# Mutating a nanobody against a bacterial peptidase M15A domain protein

The surface that the nanobody covers is a patchwork of helices, strands and loops, with both charged and nonpolar side chains. It belongs to a bacterial Peptidase M15A C-terminal domain-containing protein.

Target sequence: MPKRRITEHFTMDELVFSQTALRLGIDNTPTAETQRNLVLLARFLEDVRALLGDSPLVISSGYRSPALNQRIGGSLNSAHMSGLAADFTVPAAGTVLQVCRVIERSGLGFEQLIHEFGGWVHLAIPPAGRAASRRVNSIFAGTGYMAGIRPKPTPIE

Starting nanobody: EVQLVESGGGLVQAGGSLRLSCAASGSTDGIVIMGWYRQAPGKQRVVVASIFFNGVTEYSNSVKGRFTISRDNAKNTVYLQMNSLKPEDTAVYYCWLAFENRKQYWGQGTQVTVSS

Modelled complex:
């Protein structure tokens, strides 16, 4: 598979890779418009990487085609379908909670930042030409969305 | 439209072992986390262990080194190997999972009783 680097540290392949799509034989190829969004996303993720001491981001989910999104029951307006969101961890920079807090306290112009289940960061950027909303939430087992970046609600021990 | 079936609970003496299983059936595409929670009598339900789709595991401090979570992705089944059991581990153990779309499902629970 050809590596298609779109910024210094990010490739198109990693932003469109989906283990679920591969397992199910679902085409996860972005449109040209969505590829342009993924370039913007990659540039934003470079800023996130730099903010976190040049620590590598481990992308678990980026672009989701309409077919993939439908198969997993995703929202019809998911930023992942537009190529404007990524789910990731940054193990060298700390826990997911710590990473979320660093991003929240930065001046970065994200659209949405979510601490999901203690397991990854969900980050969305606004479409080109639109102001960032900087919405911040958390979601955990047994909860709905909660305002702000929060630790898991039932602390261990 | 997802069903979780736990098994493997029971009565065991302190120091013993049990292995819990939880099989997910139905529309299982897109599962990204599976895990175990427990609720002791008179207590709130708390996390025991989680396993993410990428294989990363997390454990509560009270079970680290004694419990091991694992999964069989082909069967959509998560396991909890519980060793060196203590009376404090007595609880109803619940299987839990979440999807990429953030929907969550809970099992009905399986009782684990550890006698001293």
């Amino acid at each position: 598979m050809p590596k298609r680097r779109i910024t210094e540290h990010f490739t198109m392949d990693e932003l469109v890779f989906s283990q679920t799509a591969l397992r199910l034989g679902i085409d996860n190829t972005p449109t040209a418009e969505t590829q342009r969004n993924l370039v913007l996303l990659a540039r934003f993720l470079e800023d996130v990487r730099a903010l976190l001491g040049d620590s590598p981001l481990v992308i678990s989910s980026g672009y989701r085609s309409p077919a993939l999104n439908q198969r997993i029951g995703g929202s019809l307006n998911s930023a992942h379908m537009s190529g404007l969101a990524a789910d990731f961890t940054v193990p060298a920079a700390g826990t997911v909670l710590q990473v979320c807090r660093v991003i929240e306290r930065s001046g970065l112009g994200f659209e949405q930042l979510i601490h999901e289940f203690g397991g990854w960061v969900h980050l969305a950027i606004p479409p080109a030409g639109r102001a960032a909303s900087r919405r911040v939430n958390s979601i955990f087992a047994g909860t709905g969305y909660m305002a702000g970046i929060r630790p898991k609600p039932t602390p261990i021990e | 439209e997802v069903q979780l079936v736990e098994s493997g609970g029971g009565l065991v003496q302190a120091g013993g072992s049990l292995r819990l299983s939880c099989a997910a059936s139905g529309s299982t595409d897109g599962i990204v986390i599976m895990g175990w929670y427990r609720q002791a009598p008179g207590k709130q339900r708390v996390v025991v262990a989680s396993i993410f789709f990428n294989g990363v595991t997390e454990y509560s401090n009270s079970v680290k080194g004694r419990f091991t979570i694992s999964r069989d992705n082909a069967k959509n089944t998560v396991y909890l190997q519980m060793n060196s059991l203590k009376p404090e581990d007595t609880a109803v153990y619940y299987c839990w999972l979440a999807f990429e779309n953030r929907k969550q499902y809970w099992g009905q629970g399986t009782q684990v009783t550890v006698s001293s």

All structures and changes in binding described here are computed, and none has been checked by experiment. Residues are numbered sequentially along each chain, not by an antibody scheme. Each round mutates the parent, the best design so far. The first parent is the starting nanobody, which has no reliable modelled position on the target.

## Round 1: Ile33→Phe and Asn101→Gln

Ile33→Phe in CDR1 and Asn101→Gln in CDR3 are together expected to hurt binding, and the parent stays. One adds an aromatic ring and the other lengthens an amide side chain. Neither design can be placed reliably, so contacts cannot explain the decline.

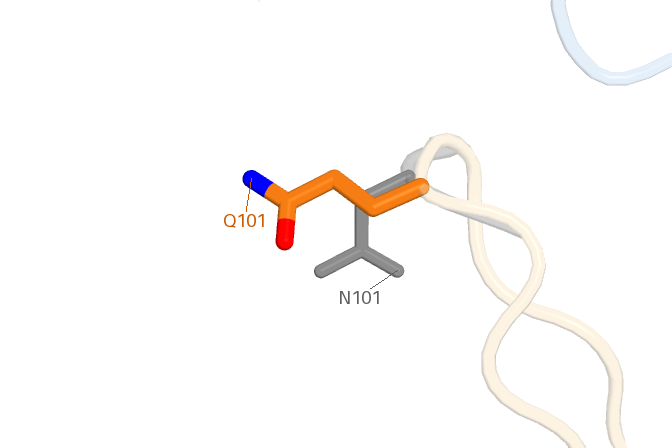
Asn101→Gln, with the old binder laid onto the new pose, the old side chain gray and the new one orange; target residues, blue in close-ups, are too distant to appear here. The close-ups each come from a single predicted structure, whose polar contacts are dashed; some don't hold up in repeat predictions, and the text doesn't count them.

## Round 2: Gln104→Asn

Gln104→Asn in CDR3 gives a poorer predicted binder and is dropped. The amide survives on a side chain one carbon shorter, but the binding geometry remains uncertain and offers no explanation.

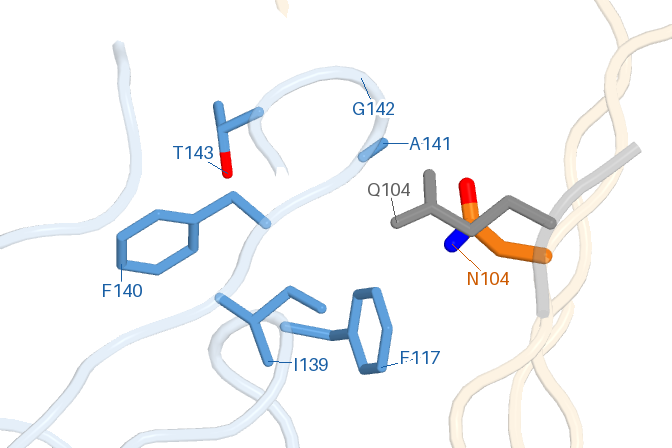
Gln104→Asn with target Phe117 and Ile139 through Thr143.

## Round 3: Phe53→Leu

Phe53→Leu in CDR2 is expected to help, and this variant becomes the parent. The nanobody now takes a well-defined position, with Leu53 resting against target Gln19. The smaller side chain may be easier to accommodate in this background, although there are no dependable Phe53 contacts for comparison.

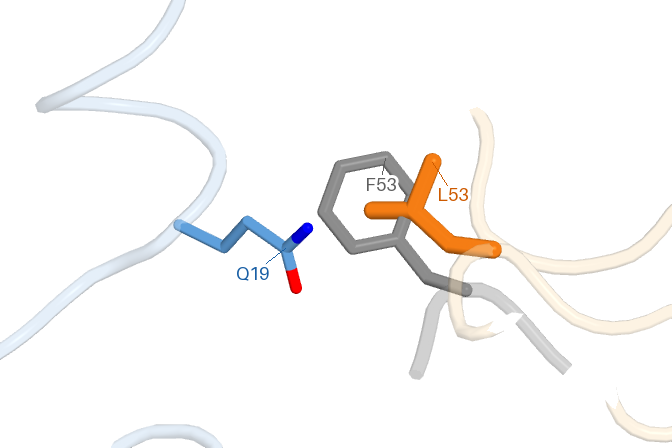
Phe53→Leu with target Gln19.

## Round 4: Asn101→Ser and Gln104→Phe

The predicted effect of Asn101→Ser with Gln104→Phe is strongly negative, and neither is kept. In the parent, Asn101 hydrogen-bonds to the backbone of target Ile72. Gln104 lies against target Phe117 and Ala141 and hydrogen-bonds to the backbone of Phe140 and Gly142. The variant cannot be placed with confidence. Serine's shorter reach and phenylalanine's lack of a polar group could both contribute.

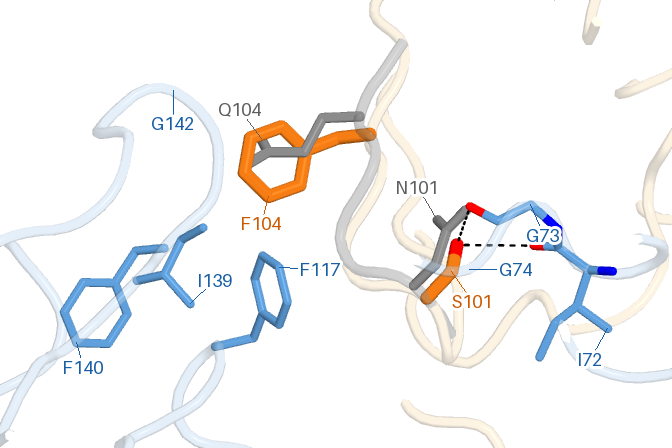
Gln104→Phe and Asn101→Ser with target residues including Ile72, Phe117, Phe140 and Gly142.

## Round 5: Asn101→Leu and Lys103→Thr

Asn101→Leu and Lys103→Thr, both in CDR3, make a much poorer predicted binder, so the parent stands. The variant has no settled binding geometry. Leucine's side chain cannot reproduce the hydrogen bond from Asn101 to target Ile72, a plausible cause. Lys103 has no consistent target contact, but its replacement could affect the shape of the loop.

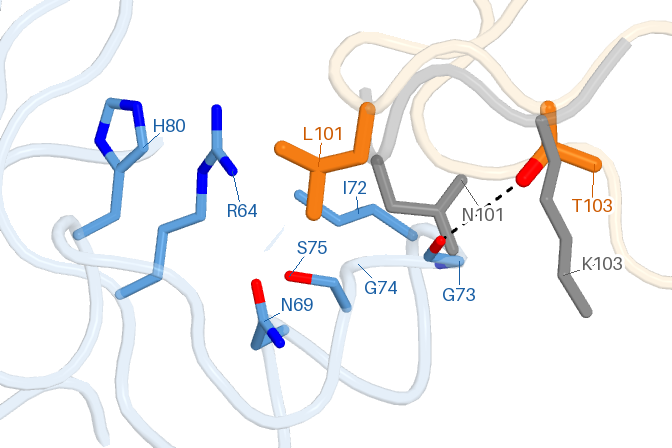
Asn101→Leu and Lys103→Thr with target residues including Arg64, Asn69, Ile72 and His80.

## Round 6: Asp29→Ile and Gln104→Leu

Asp29→Ile in CDR1, paired with Gln104→Leu, is expected to hurt badly, and both are discarded. Asp29 touches target Leu24 and forms a salt bridge with Arg71, while Gln104 bonds to the target backbone. Both polar groups are removed, and the pose becomes uncertain. Loss of the glutamine would fit rounds 2 and 4, though this pair does not isolate it.

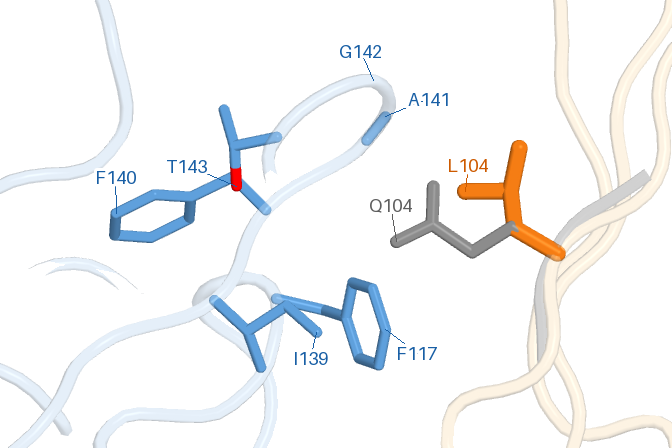
Gln104→Leu, with the variant laid onto the earlier design's pose, beside target Phe117 and Ile139 through Thr143.

## Round 7: Val32→Leu

Val32→Leu in CDR1 has a large negative predicted effect, and the parent is unchanged. Val32 sits against target Trp120, whereas the leucine variant has no dependable placement. Both side chains are nonpolar, which suggests a problem of shape in this particular parent.

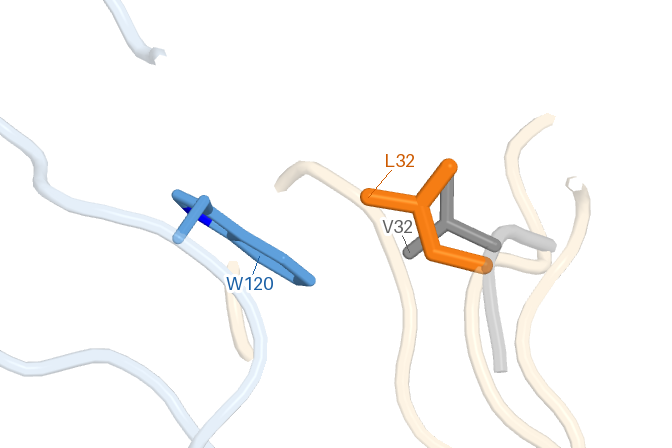
Val32→Leu with target Trp120.

## Round 8: Glu58→Asp and Glu100→Gly

With Glu58→Asp in CDR2 and Glu100→Gly in CDR3, the nanobody is a far poorer predicted binder and is set aside. Glu58 forms a salt bridge with target Lys152. Glu100 forms another with target Arg64, hydrogen-bonds to Thr20 and Ser61, and touches Ile72. The variant's position is unresolved. Aspartate keeps the charge but shortens its reach, while glycine removes the side chain and loosens the backbone; either might be responsible.

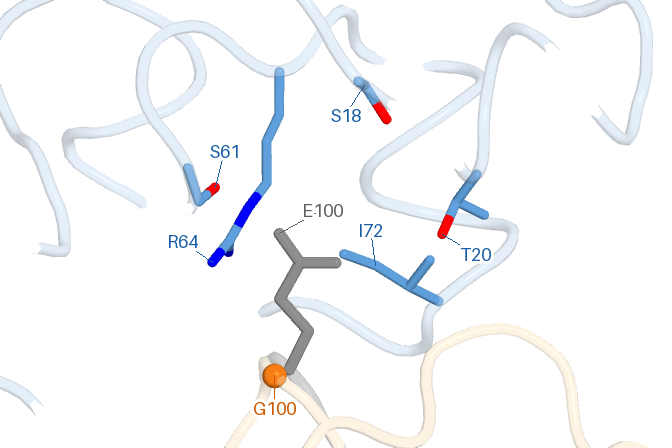
Glu100→Gly with target Ser18, Thr20, Ser61, Arg64 and Ile72.

## Round 9: Asp29→Met and Ala98→Val

Asp29→Met in CDR1 and Ala98→Val in CDR3 are expected to help greatly, and both pass into the new parent. Position 29 exchanges its contacts with target Leu24 and Arg71, including the salt bridge, for packing against Ile72. Val98 meets target Phe117 as alanine does, but offers more nonpolar surface.

Elsewhere, binder Arg102 loses a hydrogen bond to target His122, gains a salt bridge with Asp87 and contact with Trp120, and approaches the like-charged Arg64. Binder Leu53 leaves target Gln19, and binder Glu100 loses its salt bridge to Arg64. Better hydrophobic packing and the new Arg102 partners may outweigh these losses, but neither mutation can be credited alone.

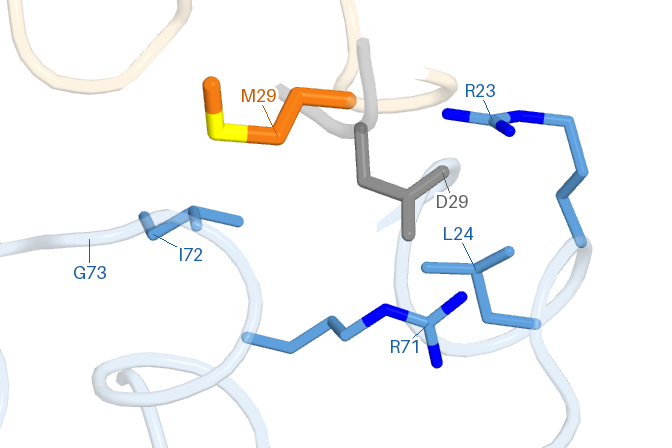
Asp29→Met with target Arg23, Leu24, Arg71, Ile72 and Gly73.

## Round 10: Gly30→Phe and Glu100→Trp

For Gly30→Phe in CDR1 with Glu100→Trp, the predicted effect is strongly negative, and the parent is retained. Phe30 presses against target Thr20 and Arg23, which glycine only grazes. Trp100 still touches target Ile72 but loses the glutamate's hydrogen bond and packing with Thr20, and binder Val46 parts from target Glu157. The added rings may crowd this region while removing a useful polar contact.

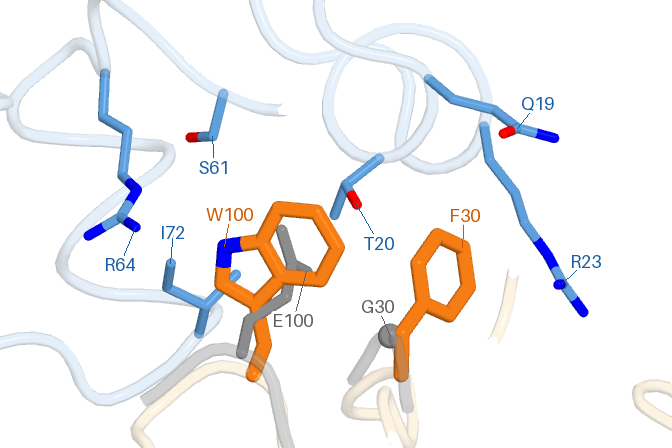
Glu100→Trp and Gly30→Phe with target residues including Thr20, Arg23, Arg64 and Ile72.

## Round 11: Trp96→Phe

Trp96→Phe in CDR3 yields a much poorer predicted binder and is not adopted. Tryptophan spans target Phe117 and Ala141, whereas phenylalanine reaches only Ala141. Among other shifts, binder Tyr37 loses target Ala141, Glu100 loses its hydrogen bond to target Thr20, and Met29 moves from target Ile72 to Leu24. The larger ring probably helps seat the whole interface.

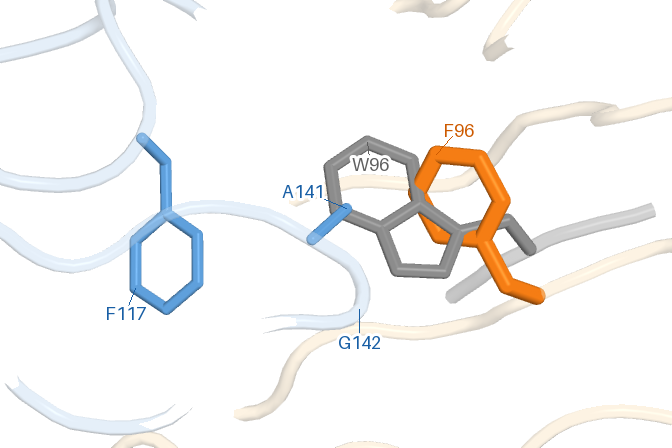
Trp96→Phe with target Phe117, Ala141 and Gly142.

## Round 12: Phe52→Arg

Phe52→Arg in CDR2 is expected to hurt severely, so phenylalanine stays. Its ring lies on target Gly119, and the arginine variant has no trustworthy pose. Glycine leaves the backbone accessible, a surface that likely suits a flat ring better than a flexible, charged chain.

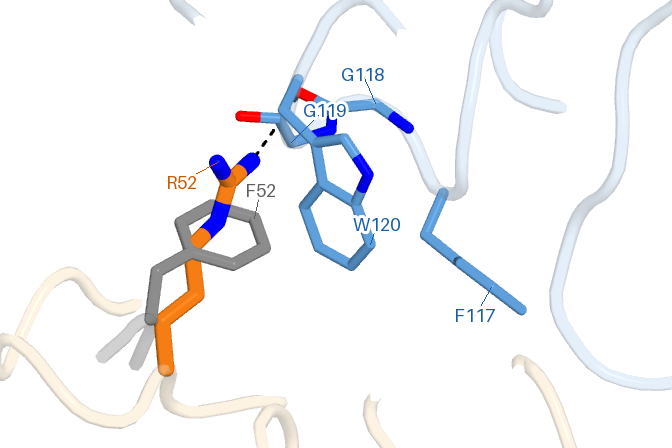
Phe52→Arg with target Phe117, Gly118, Gly119 and Trp120.

## Round 13: Thr28→Arg and Val32→Leu

The predicted effect of Thr28→Arg with Val32→Leu, both in CDR1, is positive, and the pair is carried forward. Arg28 keeps the hydrogen bond from its backbone to target Arg23 and adds contact with Leu24, despite lying near the like-charged Arg71. Leu32, like valine, rests on target Trp120. Binder Val47 gains contact with target Pro155 and Asn101 with target Gly73, while binder Ser62 loses a hydrogen bond to target Glu157.

Val32→Leu alone is strongly unfavorable in round 7, so its effect appears to depend on context. Arg28 or the round 9 mutations may accommodate it or offset its cost.

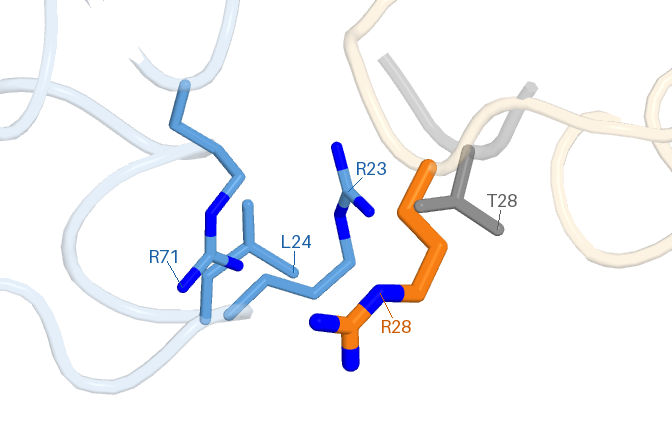
Thr28→Arg with target Arg23, Leu24 and Arg71.

## Round 14: Ile33→Phe

Ile33→Phe on its own produces a far poorer predicted binder and is rejected. Isoleucine contacts target Phe117 and Trp120; phenylalanine keeps Trp120 but trades Phe117 for Gly119. New hydrogen bonds appear elsewhere, yet binder Tyr37, Glu100 and Asn101 lose their packing against target Ala141, Ile72 and Gly73, respectively. The ring may be too bulky for this position, which would also fit round 1.

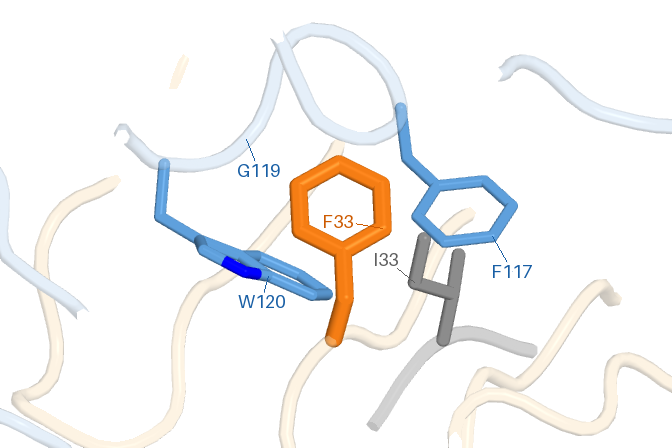
Ile33→Phe with target Phe117, Gly119 and Trp120.

## Round 15: Leu53→Phe and Val56→Ile

Leu53→Phe and Val56→Ile in CDR2 have a roughly neutral predicted effect, leaving the parent in place. Leu53 has no persistent target contact in this parent, whereas Phe53 reaches target Ser60 and Trp120. Position 56 makes no steady contact with either side chain. The added packing brings no evident net benefit.

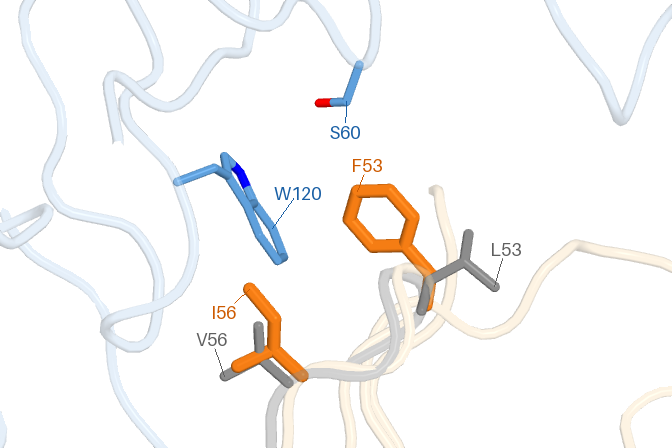
Leu53→Phe and Val56→Ile with target Ser60 and Trp120.

## Round 16: Leu53→Phe

Leu53→Phe alone is expected to make little difference, and leucine remains. Phe53 again meets target Ser60 and Trp120, while binder Asn101 loses its packing against target Ile72, so gain and loss may cancel. Because this reverses round 3 at no clear cost, leucine's early advantage seems specific to that background.

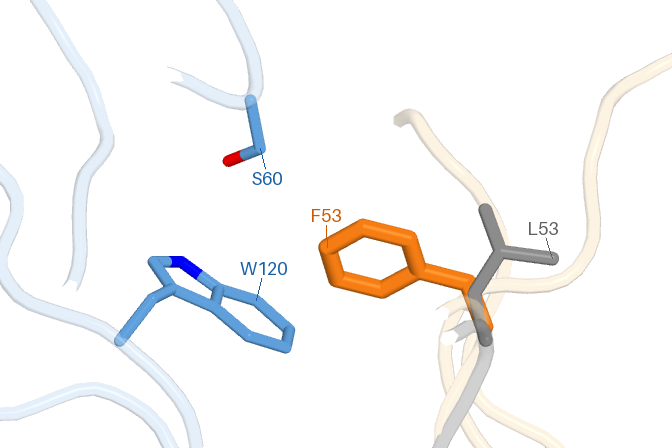
Leu53→Phe with target Ser60 and Trp120.

## The resulting design

The best design is the round 13 variant, which carries Thr28→Arg, Asp29→Met, Val32→Leu, Phe53→Leu and Ala98→Val. It is a far better predicted binder than the starting nanobody, and its interface is modelled with confidence.

Final sequence: EVQLVESGGGLVQAGGSLRLSCAASGSRMGILIMGWYRQAPGKQRVVVASIFLNGVTEYSNSVKGRFTISRDNAKNTVYLQMNSLKPEDTAVYYCWLVFENRKQYWGQGTQVTVSS

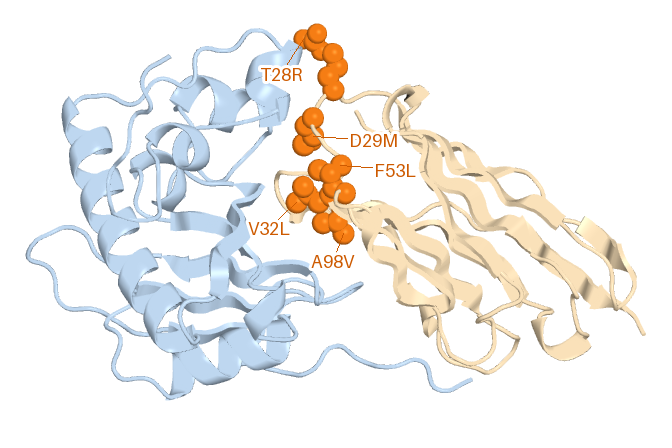
The whole final complex, with the target pale blue, the binder pale orange and the side chains that differ from the start as orange spheres.

## What this target wants from a binder

The predictions favor a closely fitted nonpolar surface over the target segment from Phe117 to Trp120. On the binder, this means a large aromatic at Trp96, a branched aliphatic at Ile33 and a flat ring at Phe52. Val98 and Leu32 join that surface, while Met29 and Arg28 reach target Ile72 and Leu24, respectively, although these four are supported only as paired mutations.

Around this core, the predictions favor polar side chains with enough reach. Binder Gln104 bonds to the target backbone at Phe140, Gly142 and Thr143, Asn101 to the backbone of target Ile72, and Glu100 to target Thr20. Modelled salt bridges link binder Arg102 to target Asp87 and Glu116, Glu58 to target Lys152, and framework Arg38 to target Glu157, though none is tested in isolation.

The changes to avoid, on these predictions, are a smaller ring at 96, a ring at 33, arginine at 52 and replacement of Gln104. Replacing Glu100 or Asn101 also looks risky, on evidence from pairs. Position 53 accepts leucine or phenylalanine in the final background, and the expected effect of a mutation there or at 32 should be reassessed whenever the parent changes.